Side-chain changes in a minibinder against bacterial YaeQ

The target was the bacterial protein YaeQ, modeled with this sequence: MAQKATIYKAHINVADMDRHVYLDVPHTVACHPSETHRRLMLRLLAWALNADENLTFTKGMSSTDEPDLWTKSLSDEIELWIDLGLPDEKRIRKASNRAKKVIIFAYGNNAATAWWQQNKSKITQSDNISVIYIDDETLSQLESILARTMQIQLTIESEQAWLTSGETSITITPEWWHR

The starting design was a minibinder of 64 residues: DEQRRRLEERIRAYYRERFEQAKEEVRERRRQNPGMSNAEYHRLLHEPLTALGREEQAALRAVQ

In silico complex, binder last:
């Protein structure tokens, strides 16, 4: 029996002064019952931090052949592969081989630290993998703004991001474990 | 061609100046209202920068 996804709408308005990207994009995203709200909000943050007209959400967690987000060229080559969480060695290798650039958004506190220690030598040997860690406090603040319809503004300057939604303001300083 | 490249460079330089001016205007408003919340400050900052960025993108497309 197929499980029903919950549909969320997020209007994300980005002023990224580090990349000179200025986008205002409505999103409709499905949150499958097996996906936590925390992961959903991280998907939205990952999009906003890497905002691009061609950046799209995929099927996410249920696909072994797709990232959580990607950009593709006109010739269907994967330019950017974004994974959320703690992918195993097989998935890291697949991503690195299939995409020009890979970004992993790691989270999960002690589990993320253990994962990093286990995988960092392989990851740092690759020329095309970057790893960002997002801490639990940031994710909890993001969860607090989750609603069926969201209005999100993100300003990025000097590698720091300010996310606002209504009266809530969240300061996000991405922690690069590897660039 | 080289002329298009020079025009793009001038457009980017013009908008860099505009971005700095817009940021300074918002900083001045915060100085005049020191009780302004971080949420309000970043909202005030984000709006003009987004408008300028869209304007810059349109200008760059026009010279292609």
């Amino acid at each position: 029996m197929a499980q029903k996804a919950t549909i969320y709408k997020a209007h994300i308005n980005v002023a990224d002064m580090d990349r000179h990207v200025y986008l205002d994009v409505p999103h409709t995203v499905a949150c499958h019952p097996s996906e936590t709200h925390r992961r959903l909000m991280l998907r939205l943050l990952a999009w906003a931090l890497n905002a691009d007209e061609n950046l799209t959400f995929t099927k996410g967690m249920s696909s072994t052949d797709e990232p959580d987000l990607w950009t593709k060229s006109l010739s269907d080559e994967i330019e950017l592969w974004i994974d959320l969480g703690l992918p195993d060695e097989k998935r890291i290798r697949k991503a690195s081989n299939r995409a020009k650039k890979v970004i992993i958004f790691a989270y999960g506190n002690n589990a993320a630290t253990a994962w990093w220690q286990q995988n960092k030598s392989k990851i740092t040997q690759s020329d095309n993998i970057s790893v960002i860690y997002i801490d639990d406090e940031t994710l909890s603040q993001l969860e607090s703004i989750l609603a069926r319809t969201m209005q999100i503004q993100l300003t990025i300057e000097s590698e720091q991001a300010w996310l606002t939604s209504g009266e809530t303001s969240i300061t996000i300083t991405p922690e690069w474990w590897h660039r | 061609d080289e002329q298009r490249r020079r025009l793009e460079e001038r457009i980017r330089a013009y908008y860099r100046e505009r971005f700095e001016q817009a940021k300074e205007e918002v900083r001045e408003r915060r100085r005049q209202n020191p009780g302004m919340s971080n949420a309000e400050y970043h909202r005030l900052l984000h709006e003009p920068l987004t408008a300028l960025g869209r304007e810059e993108q349109a200008a760059l497309r026009a010279v292609q």

The site lay mostly on strands of the target, comprising N13, V14, A15, H20, Y22, L23 and D24 from early in the chain and Q153, L154, T155, E157, W162, T164, T168 and S169 from near its end. Target M17, G166 and E167 lay in loops. This surface mixed aromatic and other nonpolar side chains with hydrogen-bonding groups and several acids.

All structures and effects on binding described here were computed, and none was tested by experiment. Each mutant was made from the best binder design up to that point, called the reference, and was compared with it.

The first mutant carried L49E, in helix 2, and was predicted to be a looser binder than the starting design. Neither could be placed reliably on the target, so no contact explained the difference. Exchanging leucine for a charged side chain may have removed useful nonpolar surface. The starting design remained the reference.

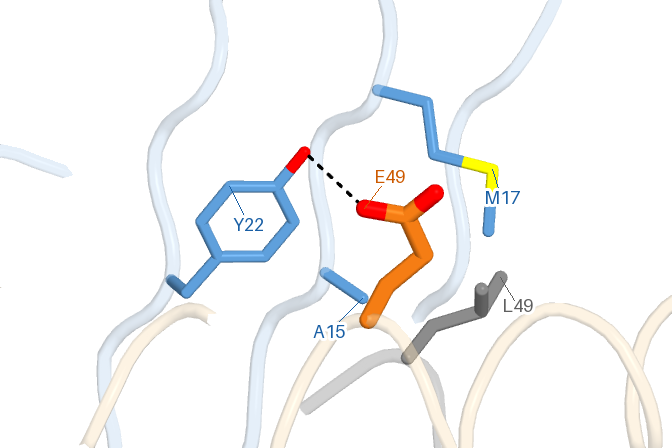
L49E is shown near target A15, M17 and Y22, with the old side chain in gray, the new one in orange and target residues in blue. Each close-up shows one of several predicted models, with close polar atoms joined by dashes; a bond that most other predictions lack is treated as absent in the text.

The predicted outcome of K23S, in helix 1, was essentially no change in engagement of the target. A long, positive side chain became a short, neutral one, but the binder's position was uncertain with either. The mutation was not kept.

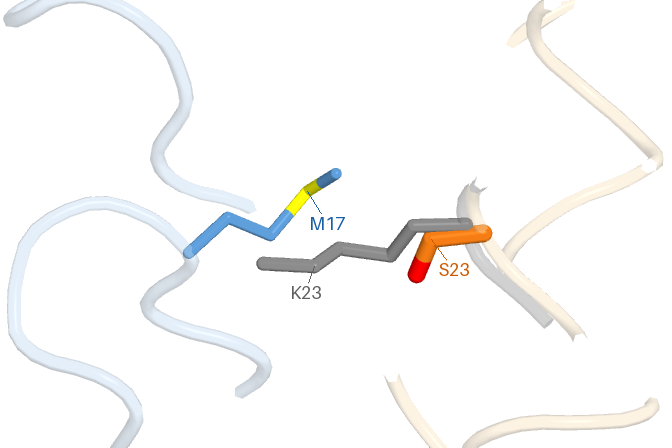
K23S is shown near target M17, with the old binder laid onto the new pose.

Carrying A39Y and T50L, both in helix 2, the binder was expected to bind much like the reference. The two larger side chains still left it without a well-defined binding mode, so little could be learned about either position. Both were set aside.

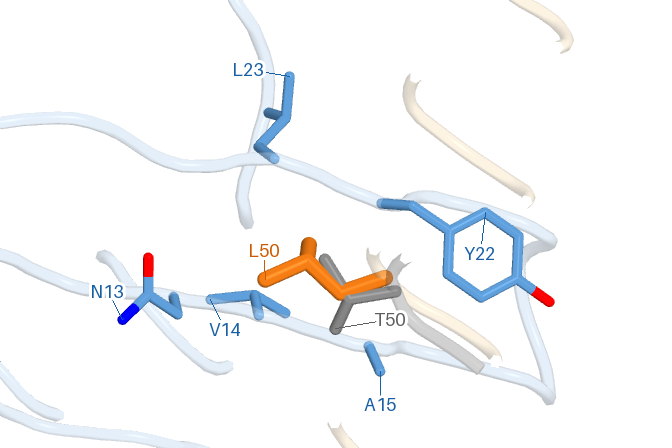
T50L is shown with target N13, V14, A15, Y22 and L23.

Next came L45R, in helix 2, and the resulting binder was predicted to be far tighter than the reference. It now had a clear placement on the target, in which binder R45 formed a salt bridge with target E157. Leucine could offer nothing to that carboxylate, whereas arginine had both the reach and the opposite charge, which plausibly helped to locate the helix. This mutant became the reference.

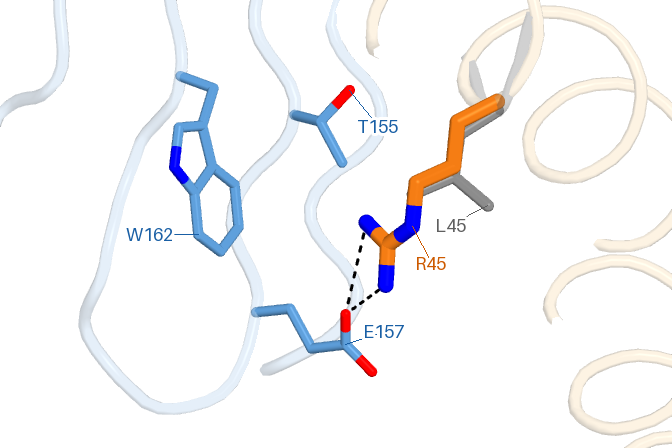
L45R is shown with target T155, E157 and W162.

The computed outcome of H42M with H46V, in helix 2, was a large loss of binding. In the reference, binder H42 rested against target W162. Binder H46 made hydrogen bonds to target N13 and T155 and fitted against N13, V14, A15 and Q153. With both histidines replaced, the binder could no longer be placed reliably. Methionine lacked a flat ring to set against tryptophan, and the valine side chain could make no hydrogen bonds, so either mutation or both could have been responsible. The histidines stayed.

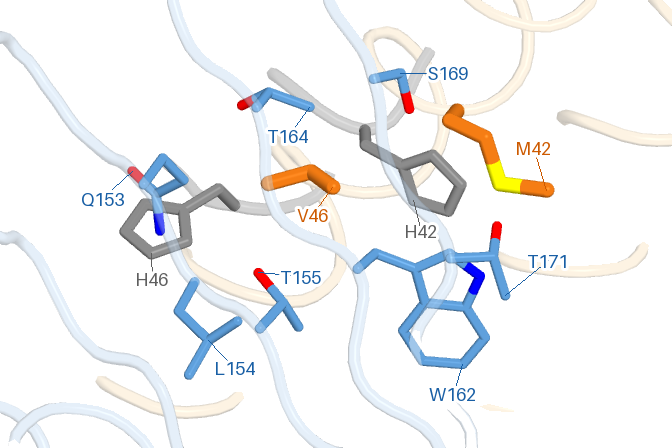
H42M and H46V are shown with target residues including Q153, L154, T155 and W162.

With A39R in helix 2, the binder was predicted to bind far worse than the reference. Binder A39 had sat against target E167, and an arginine beside an acid might have seemed attractive, yet the mutant had no dependable binding mode. There may have been too little room, or the wrong geometry, for the charges to pair. Alanine was retained.

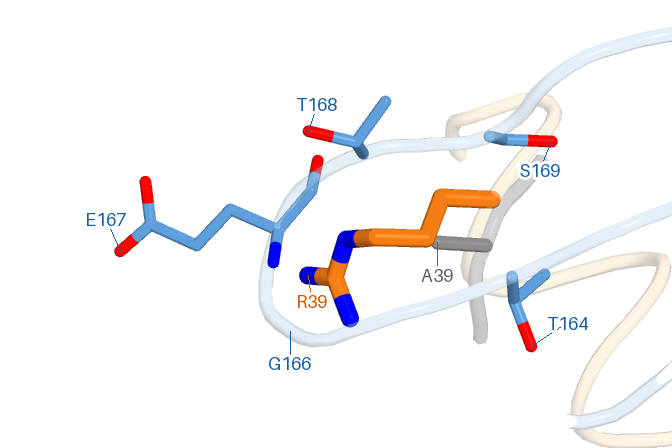
A39R is shown with target T164, G166, E167, T168 and S169.

The mutation Q57H, also in helix 2, gave a binder modeled as looser than the reference. Binder Q57 had made a hydrogen bond to the backbone of target H20 and lain against target Y22, while H57 made no lasting contact. Backbone groups have little freedom to move toward a partner, and the rigid ring probably could not reproduce the geometry of the amide. The reference stood.

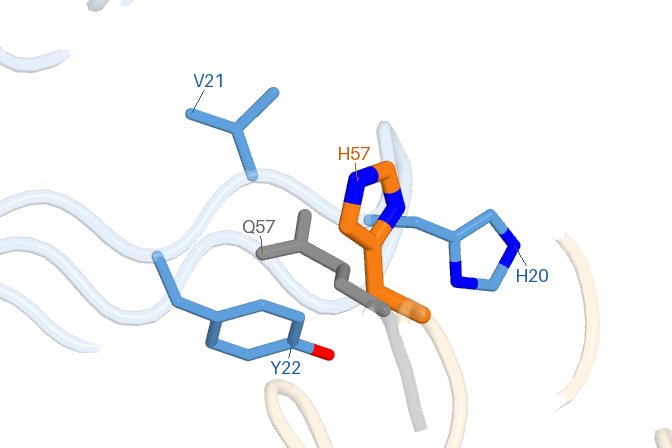
Q57H is shown with target H20, V21 and Y22.

For the charge reversal R45E, the predicted outcome was a loss in engagement of the target. The salt bridge to target E157 disappeared, and binder E45 found no consistent partner, as would be expected of one acid placed near another. The binder could still be placed on the target, however, which had not been true with leucine, so charge was probably only part of what mattered here. Arginine was kept.

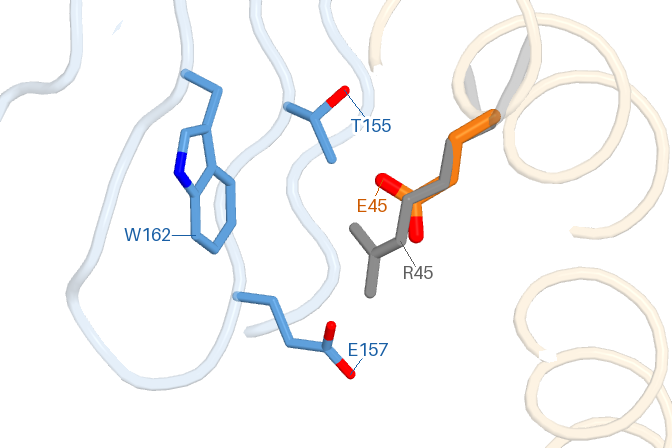
R45E is shown with target T155, E157 and W162.

Carrying R45P, the binder was expected to bind far worse than the reference. The arginine that paired with target E157 was again gone, and this time the whole placement became uncertain. Proline lacks the backbone NH needed for helical hydrogen bonding, so it may also have distorted helix 2, right beside binder H46. The mutant was discarded.

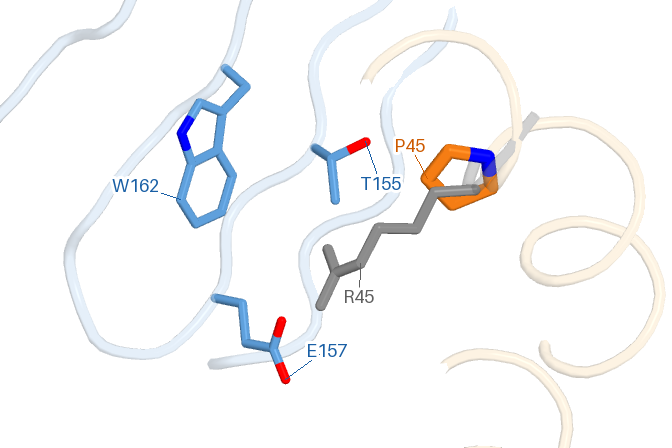
R45P is shown with target T155, E157 and W162, with the mutant laid onto the earlier design's pose.

E56R and Q57N were evaluated together in helix 2, and the resulting binder was predicted to be far tighter than the reference. Binder E56 had had no regular partner on the target, whereas R56 lay against target H20. Binder N57 preserved the hydrogen bond to the H20 backbone with a shorter amide, though it gave up glutamine's contact with target Y22. In helix 1, binder F19 also came to touch H20. Closer packing around that histidine, or the removal of an acid facing a rather acidic site, could have helped, but the two mutations were not separated. Both entered the new reference.

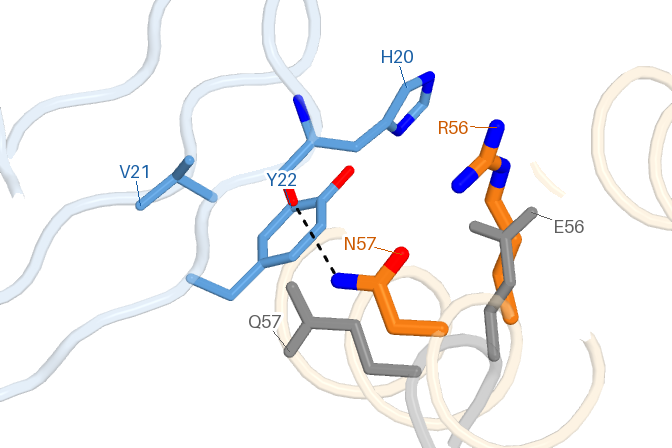
E56R and Q57N are shown with target H20, V21 and Y22.

The modeled outcome of F19M, in helix 1, was no appreciable change in binding. Binder F19 had touched target M17 and H20, and M19 kept only the contact with M17. This suggested that a flexible nonpolar side chain could stand in for the ring, and that the contact with H20 contributed little. The reference kept F19.

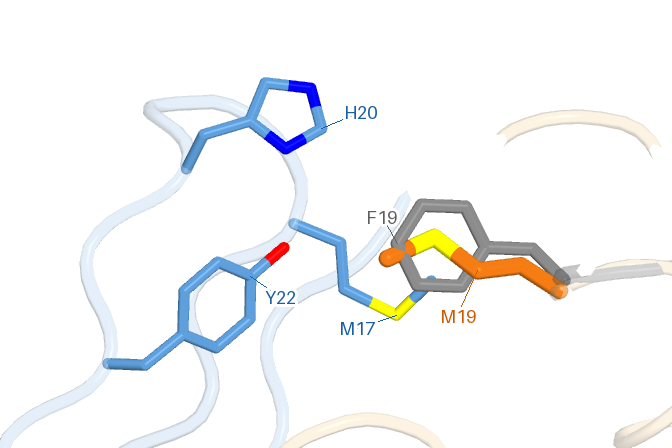
F19M is shown with target M17, H20 and Y22.

With F19D in helix 1 and A39L in helix 2, the binder was predicted to bind worse than the reference. Binder D19 still touched target M17 but no longer H20, while L39 reached target T164 and S169 in addition to E167. The extra contacts thus brought no net benefit. A carboxylate against nonpolar methionine may have been costly, or leucine may have crowded a spot suited to alanine; the double mutant could not distinguish these. Neither mutation was carried forward.

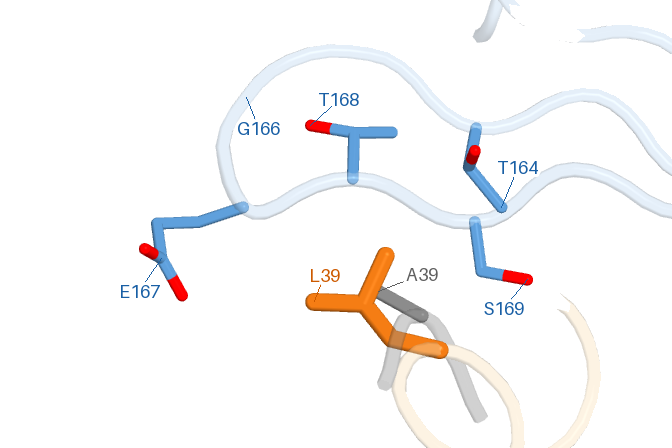
A39L is shown with target T164, G166, E167, T168 and S169.

The mutation R56M produced a binder computed to be about as tight as the reference. Binder M56 lay against target H20 just as arginine had. A positive charge therefore seemed unnecessary here, and whatever E56R had contributed earlier more likely came from packing or from losing the acid. R56 stayed in the reference.

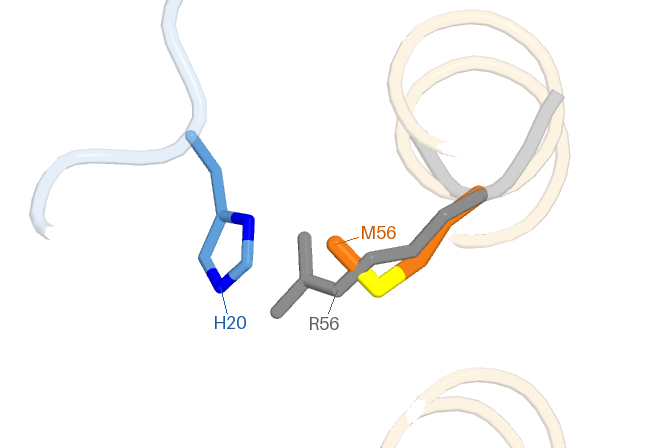
R56M is shown with target H20.

The predicted outcome of T50Y, in helix 2, was an improvement in binding. Binder T50 had only grazed target N13, A15 and Y22, whereas Y50 settled against N13, Y22 and L23. Elsewhere, binder H46 gained contact with target L154, and binder R54 lay against target Y22 and made a hydrogen bond to its backbone, while binder F19 lost touch with target H20. The broad ring probably filled space that threonine had left open. The earlier T50L offered no fair comparison, having come with another mutation in a binder with no settled placement. The T50Y mutant became the reference.

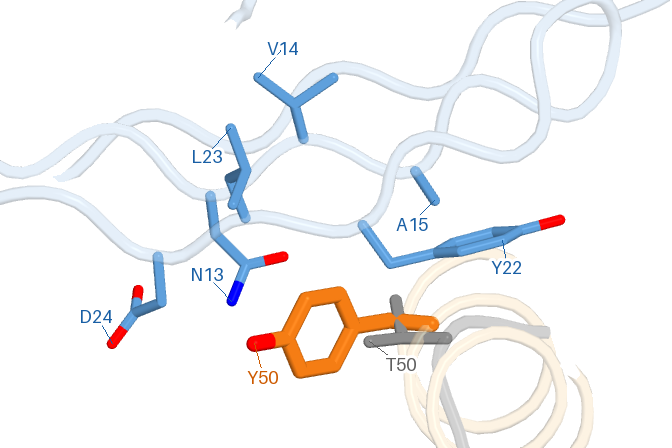
T50Y is shown with target N13, V14, A15, Y22, L23 and D24.

Carrying K23F in helix 1, the binder was expected to bind far worse than the reference. Binder K23 had formed a salt bridge with target E157, alongside that of R45, and the mutant could not be placed with any certainty. Setting a bulky nonpolar ring by the acid in place of its partner was a likely cause. K23S had also removed the charge, with little effect, but that early design may have had no established salt bridge to lose. Lysine was retained.

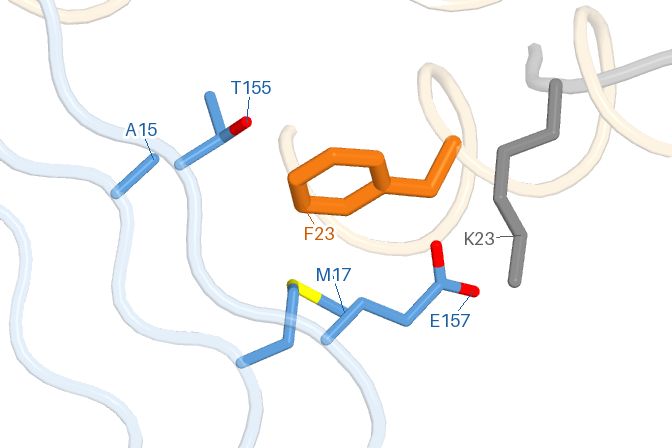
K23F is shown with target A15, M17, T155 and E157.

When F19Y was evaluated, the resulting binder was predicted to be about as tight as the reference. Binder Y19 kept the contact with target M17 and added a hydrogen bond to target Y22. The new bond may only have repaid the cost of taking the hydroxyl out of water. The mutation was not adopted.

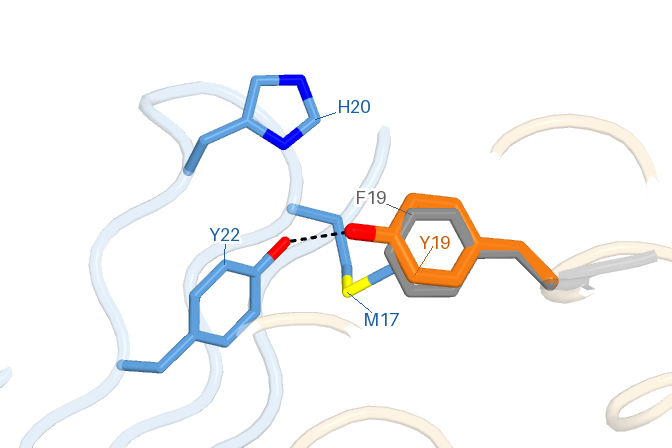
F19Y is shown with target M17, H20 and Y22.

The best design overall carried L45R, T50Y, E56R and Q57N. It had a confidently modeled interface and was predicted to bind far better than the starting design.

Its sequence was: DEQRRRLEERIRAYYRERFEQAKEEVRERRRQNPGMSNAEYHRLRHEPLYALGRERNAALRAVQ

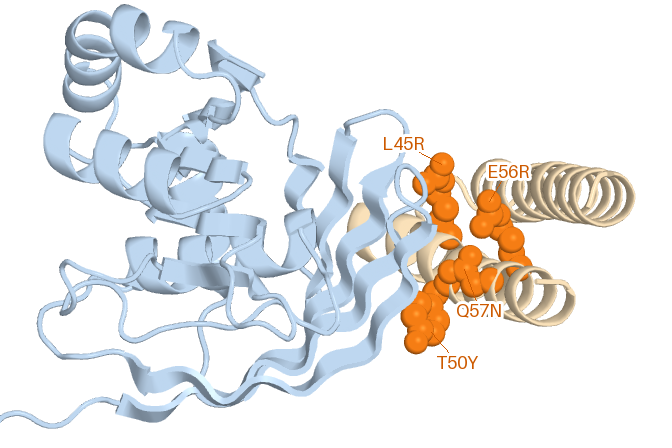
The whole final complex is shown with the target in pale blue, the binder in pale orange and the side chains that differ from the start as orange spheres.

Taken together, the predictions favored a binder that laid helix 2 against the target's strands and met target E157 with two positive side chains, K23 and R45. They favored keeping the binder's histidine pair, with H42 against target W162 and H46 hydrogen-bonded to target N13 and T155, although these were only changed together. Around target H20 and Y22, the preferred binder residues were tyrosine at 50, supported by R54, a long side chain such as arginine or methionine at 56, and an amide at 57 to reach the H20 backbone. Target M17 was covered by binder L49 and by position 19, where phenylalanine, methionine and tyrosine served about equally. Small alanine remained the best-supported choice at binder position 39, against target E167.

The predictions argued against acids at binder positions 45 and 49, proline at 45 within the helix, phenylalanine at 23, arginine at 39, histidine at 57, and the combination of aspartate at 19 with leucine at 39.